Antibody mutations at the surface of a plant SUMO protein

A loop glutamate, held by the heavy chain of the starting antibody Fv, marked the site studied on the small ubiquitin-related modifier (SUMO) of Erythranthe guttata. All structures and binding effects described here were inferred by computation, not observed.

Target: MSTSGEEENQKPIAQPGYVNIKVNSQDGKQVFFRINRNTPLKKLMCAYRAKESLDNSIVFLFNGGRIRETHTPDKLEMKDGDEIDAMSNQIGGATSTDHA

Starting antibody: VH: DVQLQESGPSLVKPSQTLSLTCSVTGDSNDNGRWSWIRKFPGNRLEYMGYVLSRGNAFYNPSLKSRISITRDTSKNQYYLDLNSVTTEDTATYYCANMSRFYWGQGTLVTVSA VL: DIVLTQSPATLSVTPGNSVSLSCRASQSVKILLHWYQQKSHESPRLLIKYASIRASGIPSRFRGRGRGTRFRLSINSVETEDFGMYFCQQNDSEPFTFGGGTKLEIK

Co-folded model of the target and the binder:
Amino acid sequence: MSTSGEEENQKPIAQPGYVNIKVNSQDGKQVFFRINRNTPLKKLMCAYRAKESLDNSIVFLFNGGRIRETHTPDKLEMKDGDEIDAMSNQIGGATSTDHA
Amino acid sequence: DVQLQESGPSLVKPSQTLSLTCSVTGDSNDNGRWSWIRKFPGNRLEYMGYVLSRGNAFYNPSLKSRISITRDTSKNQYYLDLNSVTTEDTATYYCANMSRFYWGQGTLVTVSA
Amino acid sequence: DIVLTQSPATLSVTPGNSVSLSCRASQSVKILLHWYQQKSHESPRLLIKYASIRASGIPSRFRGRGRGTRFRLSINSVETEDFGMYFCQQNDSEPFTFGGGTKLEIK
């Protein structure tokens, strides 16, 4: 059983060796990904940036920790339906605007 | 509410293994970095390491050959083992979930002959 | 290892005045910088997470700012309950590290 797909439909179907991940933007939008447990999350992060027309300033967080490009879903012990937060790296890194 | 409580000996002799237990209670799912942090005399904090819910762990390289952090999900507990202690390991030991920022109350462990 | 350098080491203030505490990282930690308060015989209390987000129940007089390598914690109108130790902590890169602390004391 193999399929290729970085994005998904409503309610992803679980497959062996894969995990379905939600990426939350600061404005509440969600983008869904399905990724192999052993695939570096760089692939997901690059795909997210490309889909959302974003640059490398975005920080990706899982359970409050920064996701490194070499991390895998298995290394981070991600489960089906787990969430990644995509946050701007501006003005102290929160959702705040720049007021220097 | 999630609560963390350290338990174990308050006095350990040099060369022995320091073994501590963190008991987790409350409505927690099993996610996050289940950590051990220690505070030395003089207010220096050291992040010792963490274990994830299914057993993947990170250890501070300064402790790598001496430290083990493990967990038992059936008991909702995780553990610190620190081998070959010396008086320099005297500290207050905290368990913490550093993904959600929950801290235990801390336990003072003195290493003394 | 990422070194977090806090300054000043001790800050004396009269209640009602405002203060600013500094934390400098030896390399970028992006926004993965958190601030804790610790009083004698207590566990650390989270004040600010991700550089600028106040933790639940933290009074608005506490404000964090910064990104990358330079971070500040501001306390407007210091109250007597605010005296104690303040630590910054990064979880961008393992091993995670703490700053050496700033002692906030009554003048």
């Amino acid at each position: 059983m193999s399929t290729s797909g970085e994005e998904e439909n409503q309610k992803p179907i679980a497959q062996p060796g894969y995990v379905n991940i939600k990426v939350n933007s600061q404005d509440g939008k969600q983008v869904f990904f399905r990724i192999n447990r052993n695939t570096p999350l760089k692939k997901l992060m690059c795909a997210y940036r490309a889909k959302e027309s974003l640059d490398n300033s975005i920080v990706f967080l899982f359970n409050g920790g920064r996701i490194r490009e070499t991390h895998t879903p298995d290394k981070l012990e991600m489960k089906d339906g787990d969430e990644i937060d995509a946050m701007s790296n501006q003005i102290g890194g929160a959702t705040s605007t720049d007021h220097a | 509410d999630v609560q963390l409580q350290e338990s174990g000996p308050s006095l350990v002799k040099p060369s022995q293994t320091l073994s501590l237990t963190c008991s987790v209670t409350g409505d927690s799912n099993d996610n996050g970095r289940w950590s051990w942090i220690r505070k030395f005399p003089g207010n220096r904090l050291e992040y010792m390491g963490y274990v994830l819910s299914r057993g993947n762990a990170f250890y501070n390289p300064s402790l790598k050959s001496r430290i083990s952090i493990t967990r038992d999900t059936s008991k909702n507990q995780y553990y610190l083992d620190l081998n070959s202690v010396t008086t320099e390991d005297t500290a207050t030991y905290y368990c913490a979930n550093m993904s959600r920022f929950y801290w235990g109350q801390g336990t003072l462990v003195t290493v003394s002959a | 290892d990422i070194v977090l350098t806090q300054s000043p080491a001790t800050l004396s203030v009269t209640p009602g005045n405002s203060v600013s505490l500094s934390c400098r990282a030896s390399q970028s930690v992006k926004i993965l910088l958190h601030w804790y308060q610790q009083k004698s015989h207590e566990s650390p209390r989270l004040l600010i997470k991700y550089a600028s987000i106040r933790a639940s129940g933290i009074p608005s007089r506490f404000r964090g700012r910064g990104r990358g390598t330079r971070f500040r914690l501001s306390i407007n109108s210091v109250e007597t309950e605010d005296f104690g130790m303040y630590f910054c902590q990064q979880n961008d890169s393992e091993p995670f590290t703490f700053g050496g602390g700033t002692k906030l004391e009554i003048k």

Numbering is sequential along each chain. Initially, the heavy-chain CDR-H2 loop met that glutamate, target E77, while the light chain covered hydrophobic V59, L61 and M87 and basic R66 and R68.

Trial 1 combined heavy-chain L52E (CDR-H2) with light-chain A51S (CDR-L2) and left predicted binding about the same. The pose shifted, the glutamate lost the leucine's contact with target E77, and the serine only grazed target N89. Neither mutation was kept.

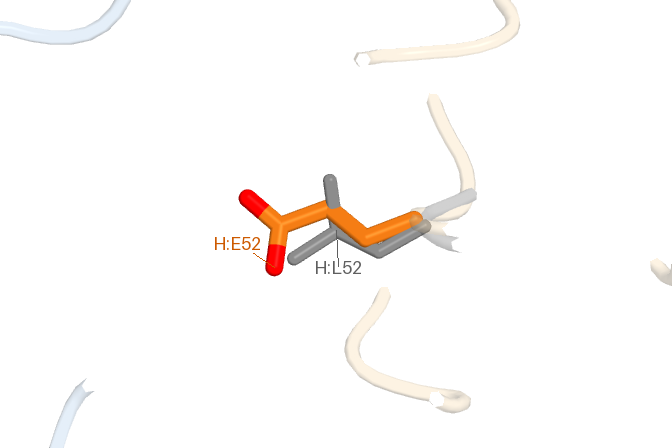
Heavy-chain L52E, with the old binder laid onto the new pose, the old side chain gray and the new orange; target residues, blue elsewhere, were too distant to draw. The close-ups each come from a single predicted structure, whose polar contacts are dashed; the text goes by what most predictions agree on, which may be fewer bonds.

In trial 2, heavy-chain S99D (CDR-H3) and light-chain L32N (CDR-L1) brought a large predicted loss and were discarded. The serine had hydrogen-bonded to the backbone of target N63, and the leucine had rested against target L61 and R66. The variant could not be placed reliably, so lost hydrophobic contact was only one possible cause.

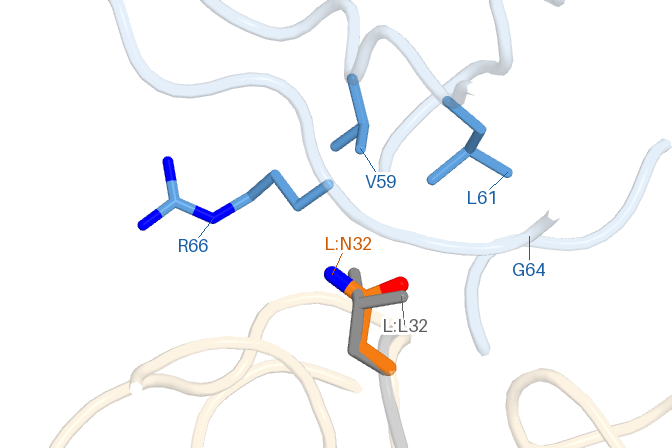
Light-chain L32N, laid onto the earlier pose beside target V59, L61, G64 and R66.

Heavy-chain R33H (CDR-H1), L52N and G55E (CDR-H2), in trial 3, were predicted to be very damaging and were dropped. The arginine had skimmed the target's F62–G65 loop, while the leucine and, more lightly, the glycine had touched target E77. A new acid might repel E77, but no dependable pose was available to check this.

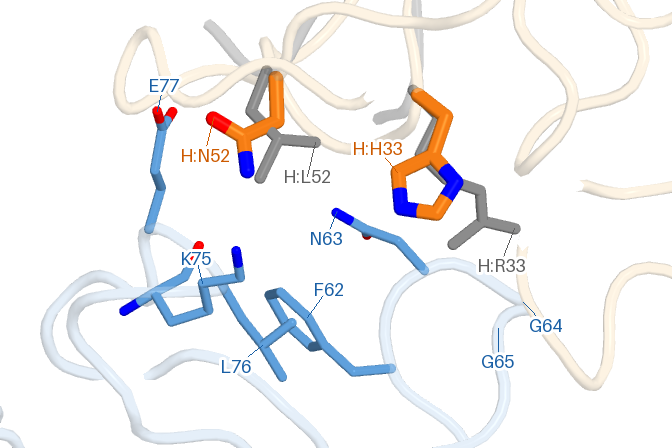
Heavy-chain R33H and L52N, laid onto the earlier pose near target F62–G65 and K75–E77.

The trial 4 variant, heavy-chain R33T with light-chain I53Y (CDR-L2) and D92Q (CDR-L3), was predicted to bind far worse. The aspartate had formed a salt bridge with target R66, which neutral glutamine cannot do; the other replaced residues had made only glancing contacts. The new pose was uncertain, and the starting antibody remained the baseline.

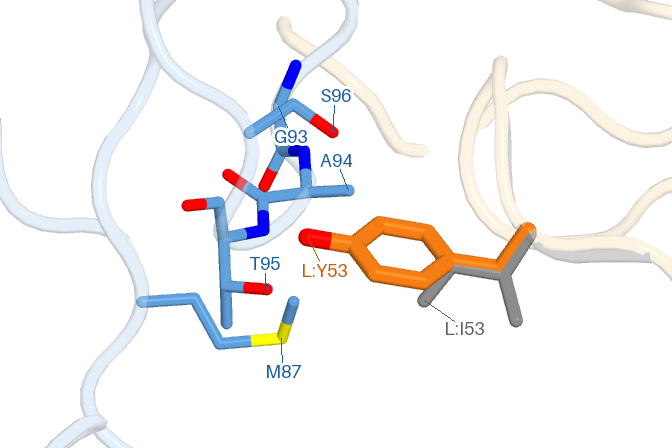
Light-chain I53Y, laid onto the earlier pose near target M87 and G93–S96.

Heavy-chain R54K (CDR-H2), in trial 5, was predicted to be tolerated but no better, and was not kept. Lysine preserved the packing and backbone hydrogen bond with target E77, although it approached the like-charged target R37. A main-chain bond plausibly depended little on which basic side chain was present.

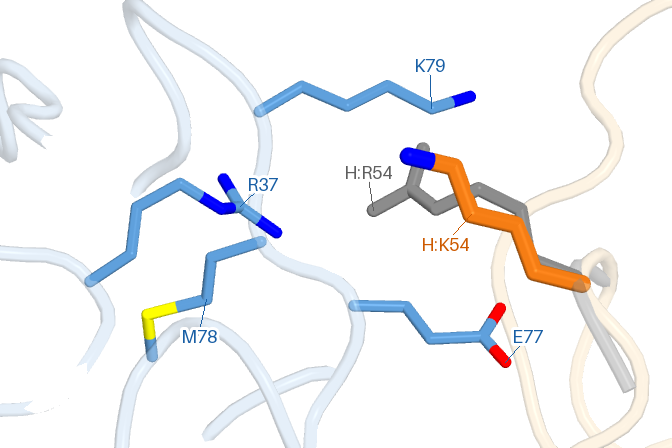
Heavy-chain R54K with target R37, E77, M78 and K79.

Trial 6, light-chain Y50W (CDR-L2), made little predicted difference, and tyrosine stayed. Tryptophan kept the contact with target L61 and reached M87, but gave up the hydrogen bond to the G64 backbone. The broader ring may have offset the lost bond.

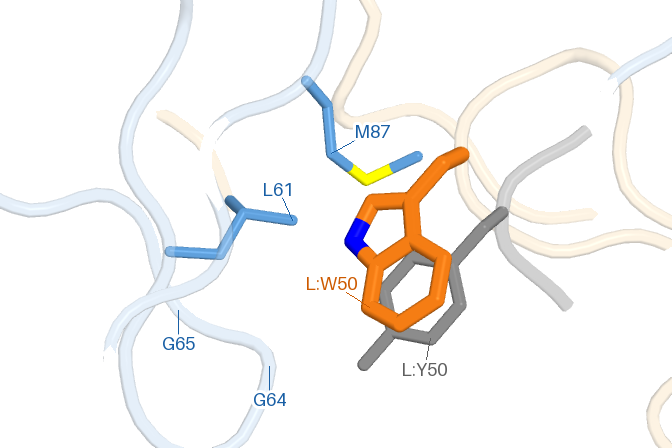
Light-chain Y50W with target L61, G64, G65 and M87.

With light-chain K30F and I31F (CDR-L1), in trial 7, the modelled interface improved, and both entered the baseline. Light-chain F30 lay against target V59 and R66, as lysine had, while F31 added target V59 and S88 to the existing M87 and N89 contacts. The pose shifted, and light-chain D92 gained a salt bridge with target R68. The rings probably covered the hydrophobic patch better, though neither mutation was tested alone.

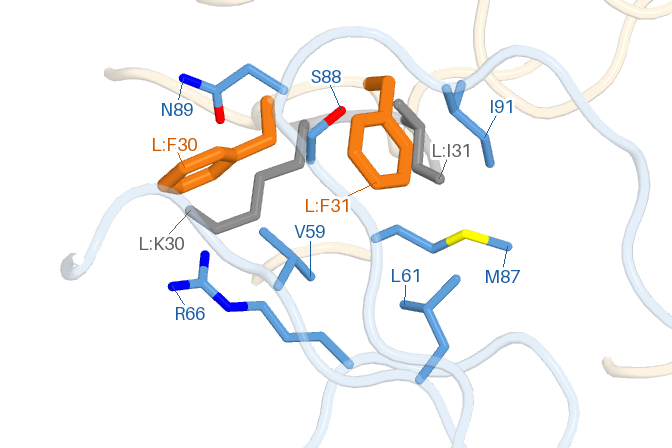
Light-chain K30F and I31F with target V59, R66, M87, S88 and N89.

Trial 8 paired light-chain F31M with I53T; predicted binding was essentially unchanged, and the baseline stood. In a shifted pose, methionine retained target V59, M87 and N89, suggesting that a large hydrophobic side chain sufficed without a ring. Light-chain position 53 made no stable contact before or after.

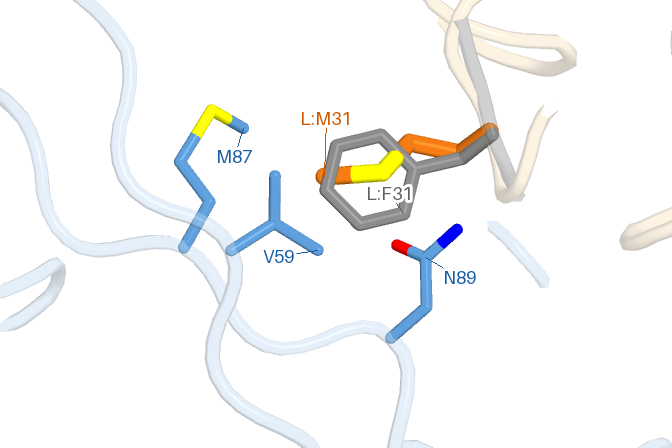
Light-chain F31M with target V59, M87 and N89, the old binder laid onto the new pose.

Light-chain F30Y, in trial 9, was predicted to be neutral and was not adopted. The pose moved, but the ring still met target V59 and R66. An added hydrogen bond to R66 brought no evident benefit.

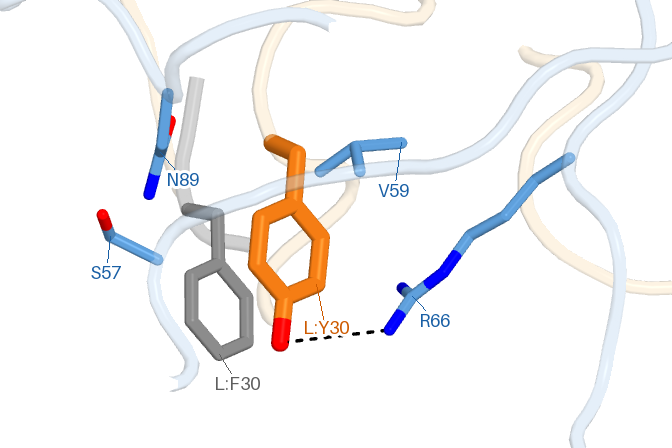
Light-chain F30Y with target S57, V59, R66 and N89.

In trial 10, heavy-chain R33Y was predicted to be advantageous and joined the baseline. Where arginine had only brushed the target's F62–G65 loop, tyrosine settled against N63 and G65. A flat ring may suit this loop because its glycines leave the backbone accessible.

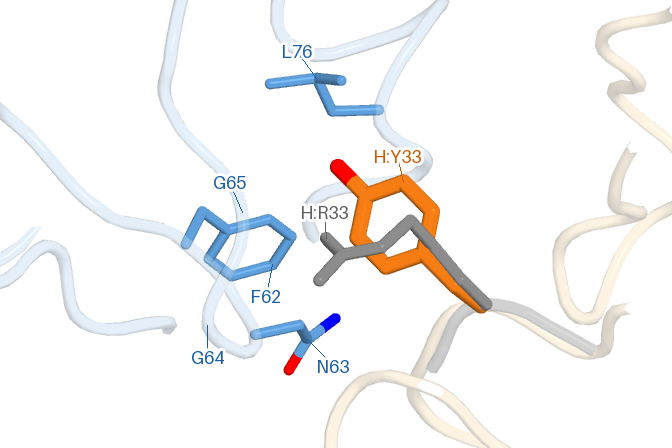
Heavy-chain R33Y with target F62–G65 and L76.

Trial 11 introduced heavy-chain S53R (CDR-H2) and R100Y (CDR-H3) with light-chain I53T, for a predicted gain, and all were carried forward. Heavy-chain R53 kept the serine's backbone hydrogen bond to target E77 and added a bond to that residue's own backbone, despite the nearby positive charge of target K79. Heavy-chain Y100 lightly touched target N63, where arginine had made no lasting contact, and light-chain T53 loosened the contact with target I91. The added bond may have helped, but the contributions were not separated.

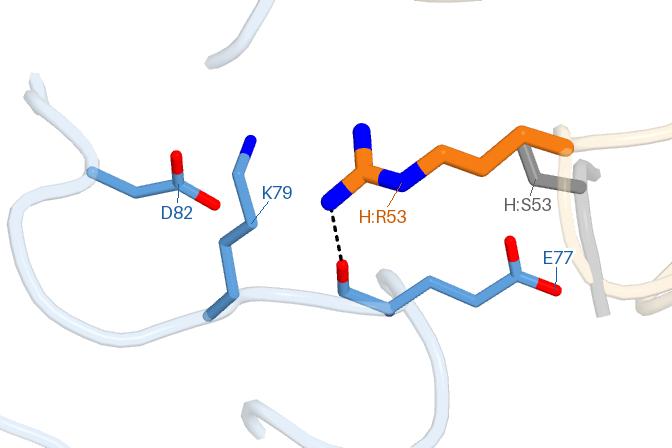
Heavy-chain S53R with target E77, K79 and D82.

With light-chain D92Q, in trial 12, the antibody was predicted to bind more weakly, so aspartate stayed. Glutamine hydrogen-bonded to target R66 but lost the salt bridges with R66 and R68, suggesting that the charge mattered. Light-chain Y50 also lost its bond to target G64.

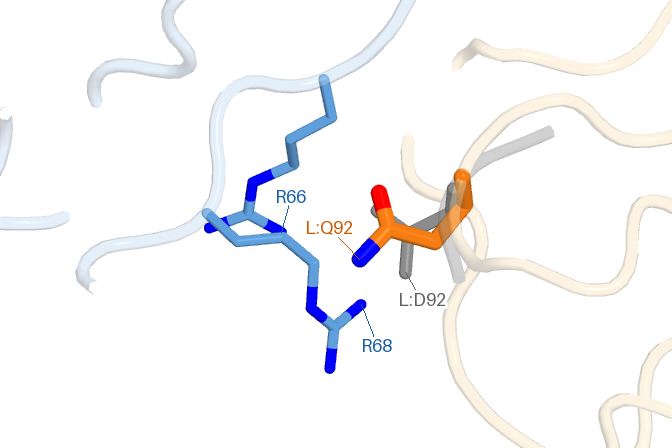
Light-chain D92Q with target R66 and R68.

Trial 13 combined heavy-chain Y33K and S99R with light-chain S52N (CDR-L2); the modelled interface deteriorated, and none was kept. Lysine scarcely reached target G65, where the ring had rested, arginine lost the serine's bond to the target N63 backbone, and asparagine remained peripheral. A new salt bridge between heavy-chain D30 and target K79 apparently did not compensate for these and other losses.

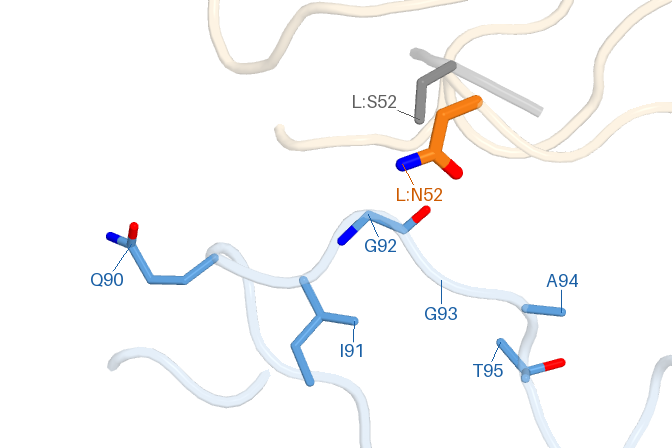
Light-chain S52N with target Q90–T95.

Light-chain F31N, in trial 14, produced a predicted loss and was rejected. Phenylalanine had covered target V59, M87, N89 and Q90, whereas asparagine made only faint contacts, and the bond from light-chain Y50 to target G64 disappeared. Asparagine was probably too small and polar for this patch.

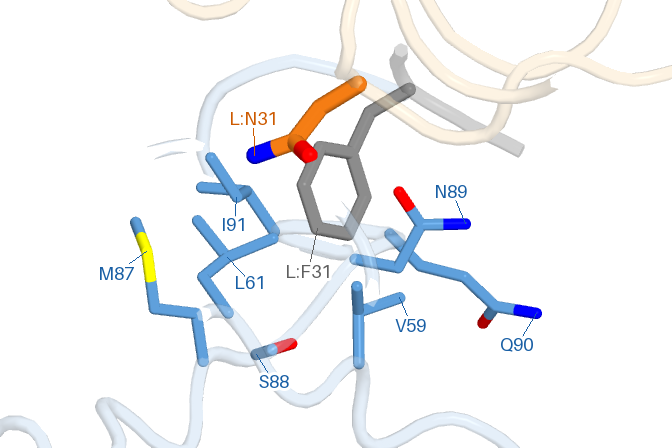
Light-chain F31N with target V59, L61 and M87–I91.

In trial 15, heavy-chain G32L (CDR-H1) and light-chain S93D (CDR-L3) were together predicted to be damaging and were set aside. Leucine pressed against target N63, which glycine had only grazed, and aspartate replaced a hydrogen bond to target R68 with a salt bridge. These seemingly favorable contacts did not explain the result.

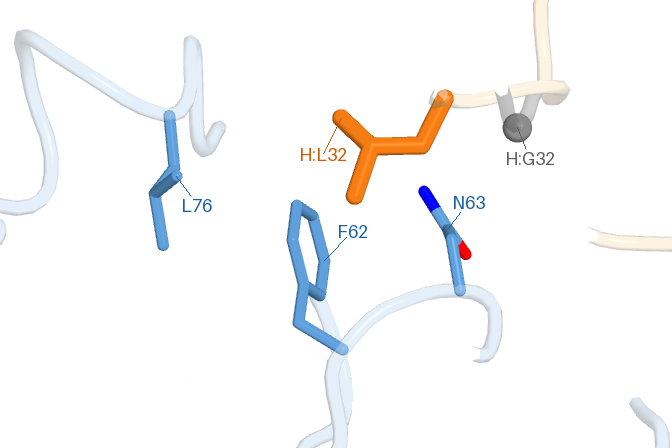
Heavy-chain G32L with target F62, N63 and L76.

The trial 16 variant, heavy-chain R53Y with light-chain F30D and F31I, was predicted to bind worse and was not retained. Tyrosine preserved the bonds to target E77 and leaned on E77 and K79. However, light-chain D30 lost target R66 despite their opposite charges, and light-chain I31 held only target M87. Reduced coverage by CDR-L1 was a plausible cause.

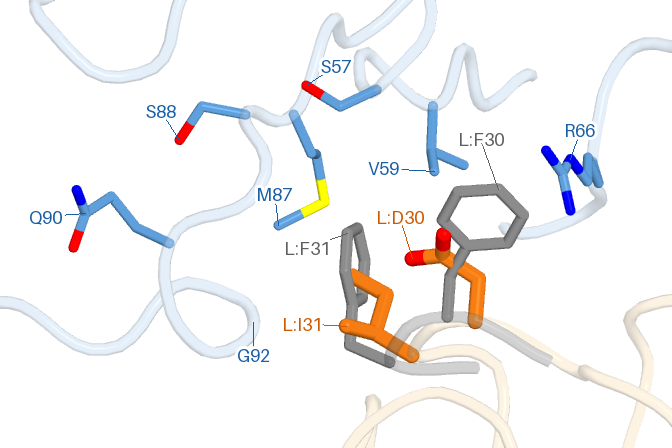
Light-chain F30D and F31I with target V59, R66, M87 and Q90.

The best design was therefore that of trial 11, carrying heavy-chain R33Y, S53R and R100Y and light-chain K30F, I31F and I53T. It was predicted to bind far more tightly than the start, with moderate confidence in its modelled interface.

Final antibody: VH: DVQLQESGPSLVKPSQTLSLTCSVTGDSNDNGYWSWIRKFPGNRLEYMGYVLRRGNAFYNPSLKSRISITRDTSKNQYYLDLNSVTTEDTATYYCANMSYFYWGQGTLVTVSA VL: DIVLTQSPATLSVTPGNSVSLSCRASQSVFFLLHWYQQKSHESPRLLIKYASTRASGIPSRFRGRGRGTRFRLSINSVETEDFGMYFCQQNDSEPFTFGGGTKLEIK

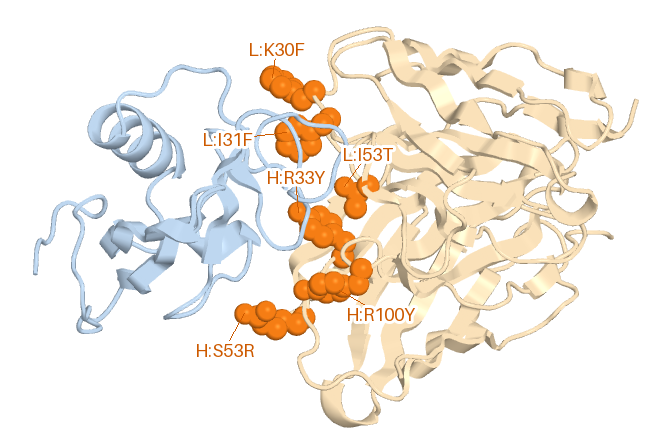
The final complex, with the target pale blue, the antibody pale orange and the side chains that differ from the start as orange spheres.

Overall, the predictions favored large hydrophobic side chains over target V59 and M87: phenylalanine or tyrosine at light-chain position 30, and phenylalanine or methionine at 31. They also favored acidic light-chain D92 facing target R66 and R68, and aromatic heavy-chain Y33 against the N63–G65 loop. Heavy-chain residues 52–56 held target E77 largely through backbone hydrogen bonds, with some side-chain freedom at 52 and 54, and light-chain position 50 accepted tyrosine or tryptophan.

The predictions argued against a small polar residue at light-chain position 31 or a neutral amide at 92. Heavy-chain S99 and light-chain L32 appeared worth preserving, although they were changed only alongside other mutations. An extra hydrogen bond or salt bridge was not in itself a reliable sign of better predicted binding.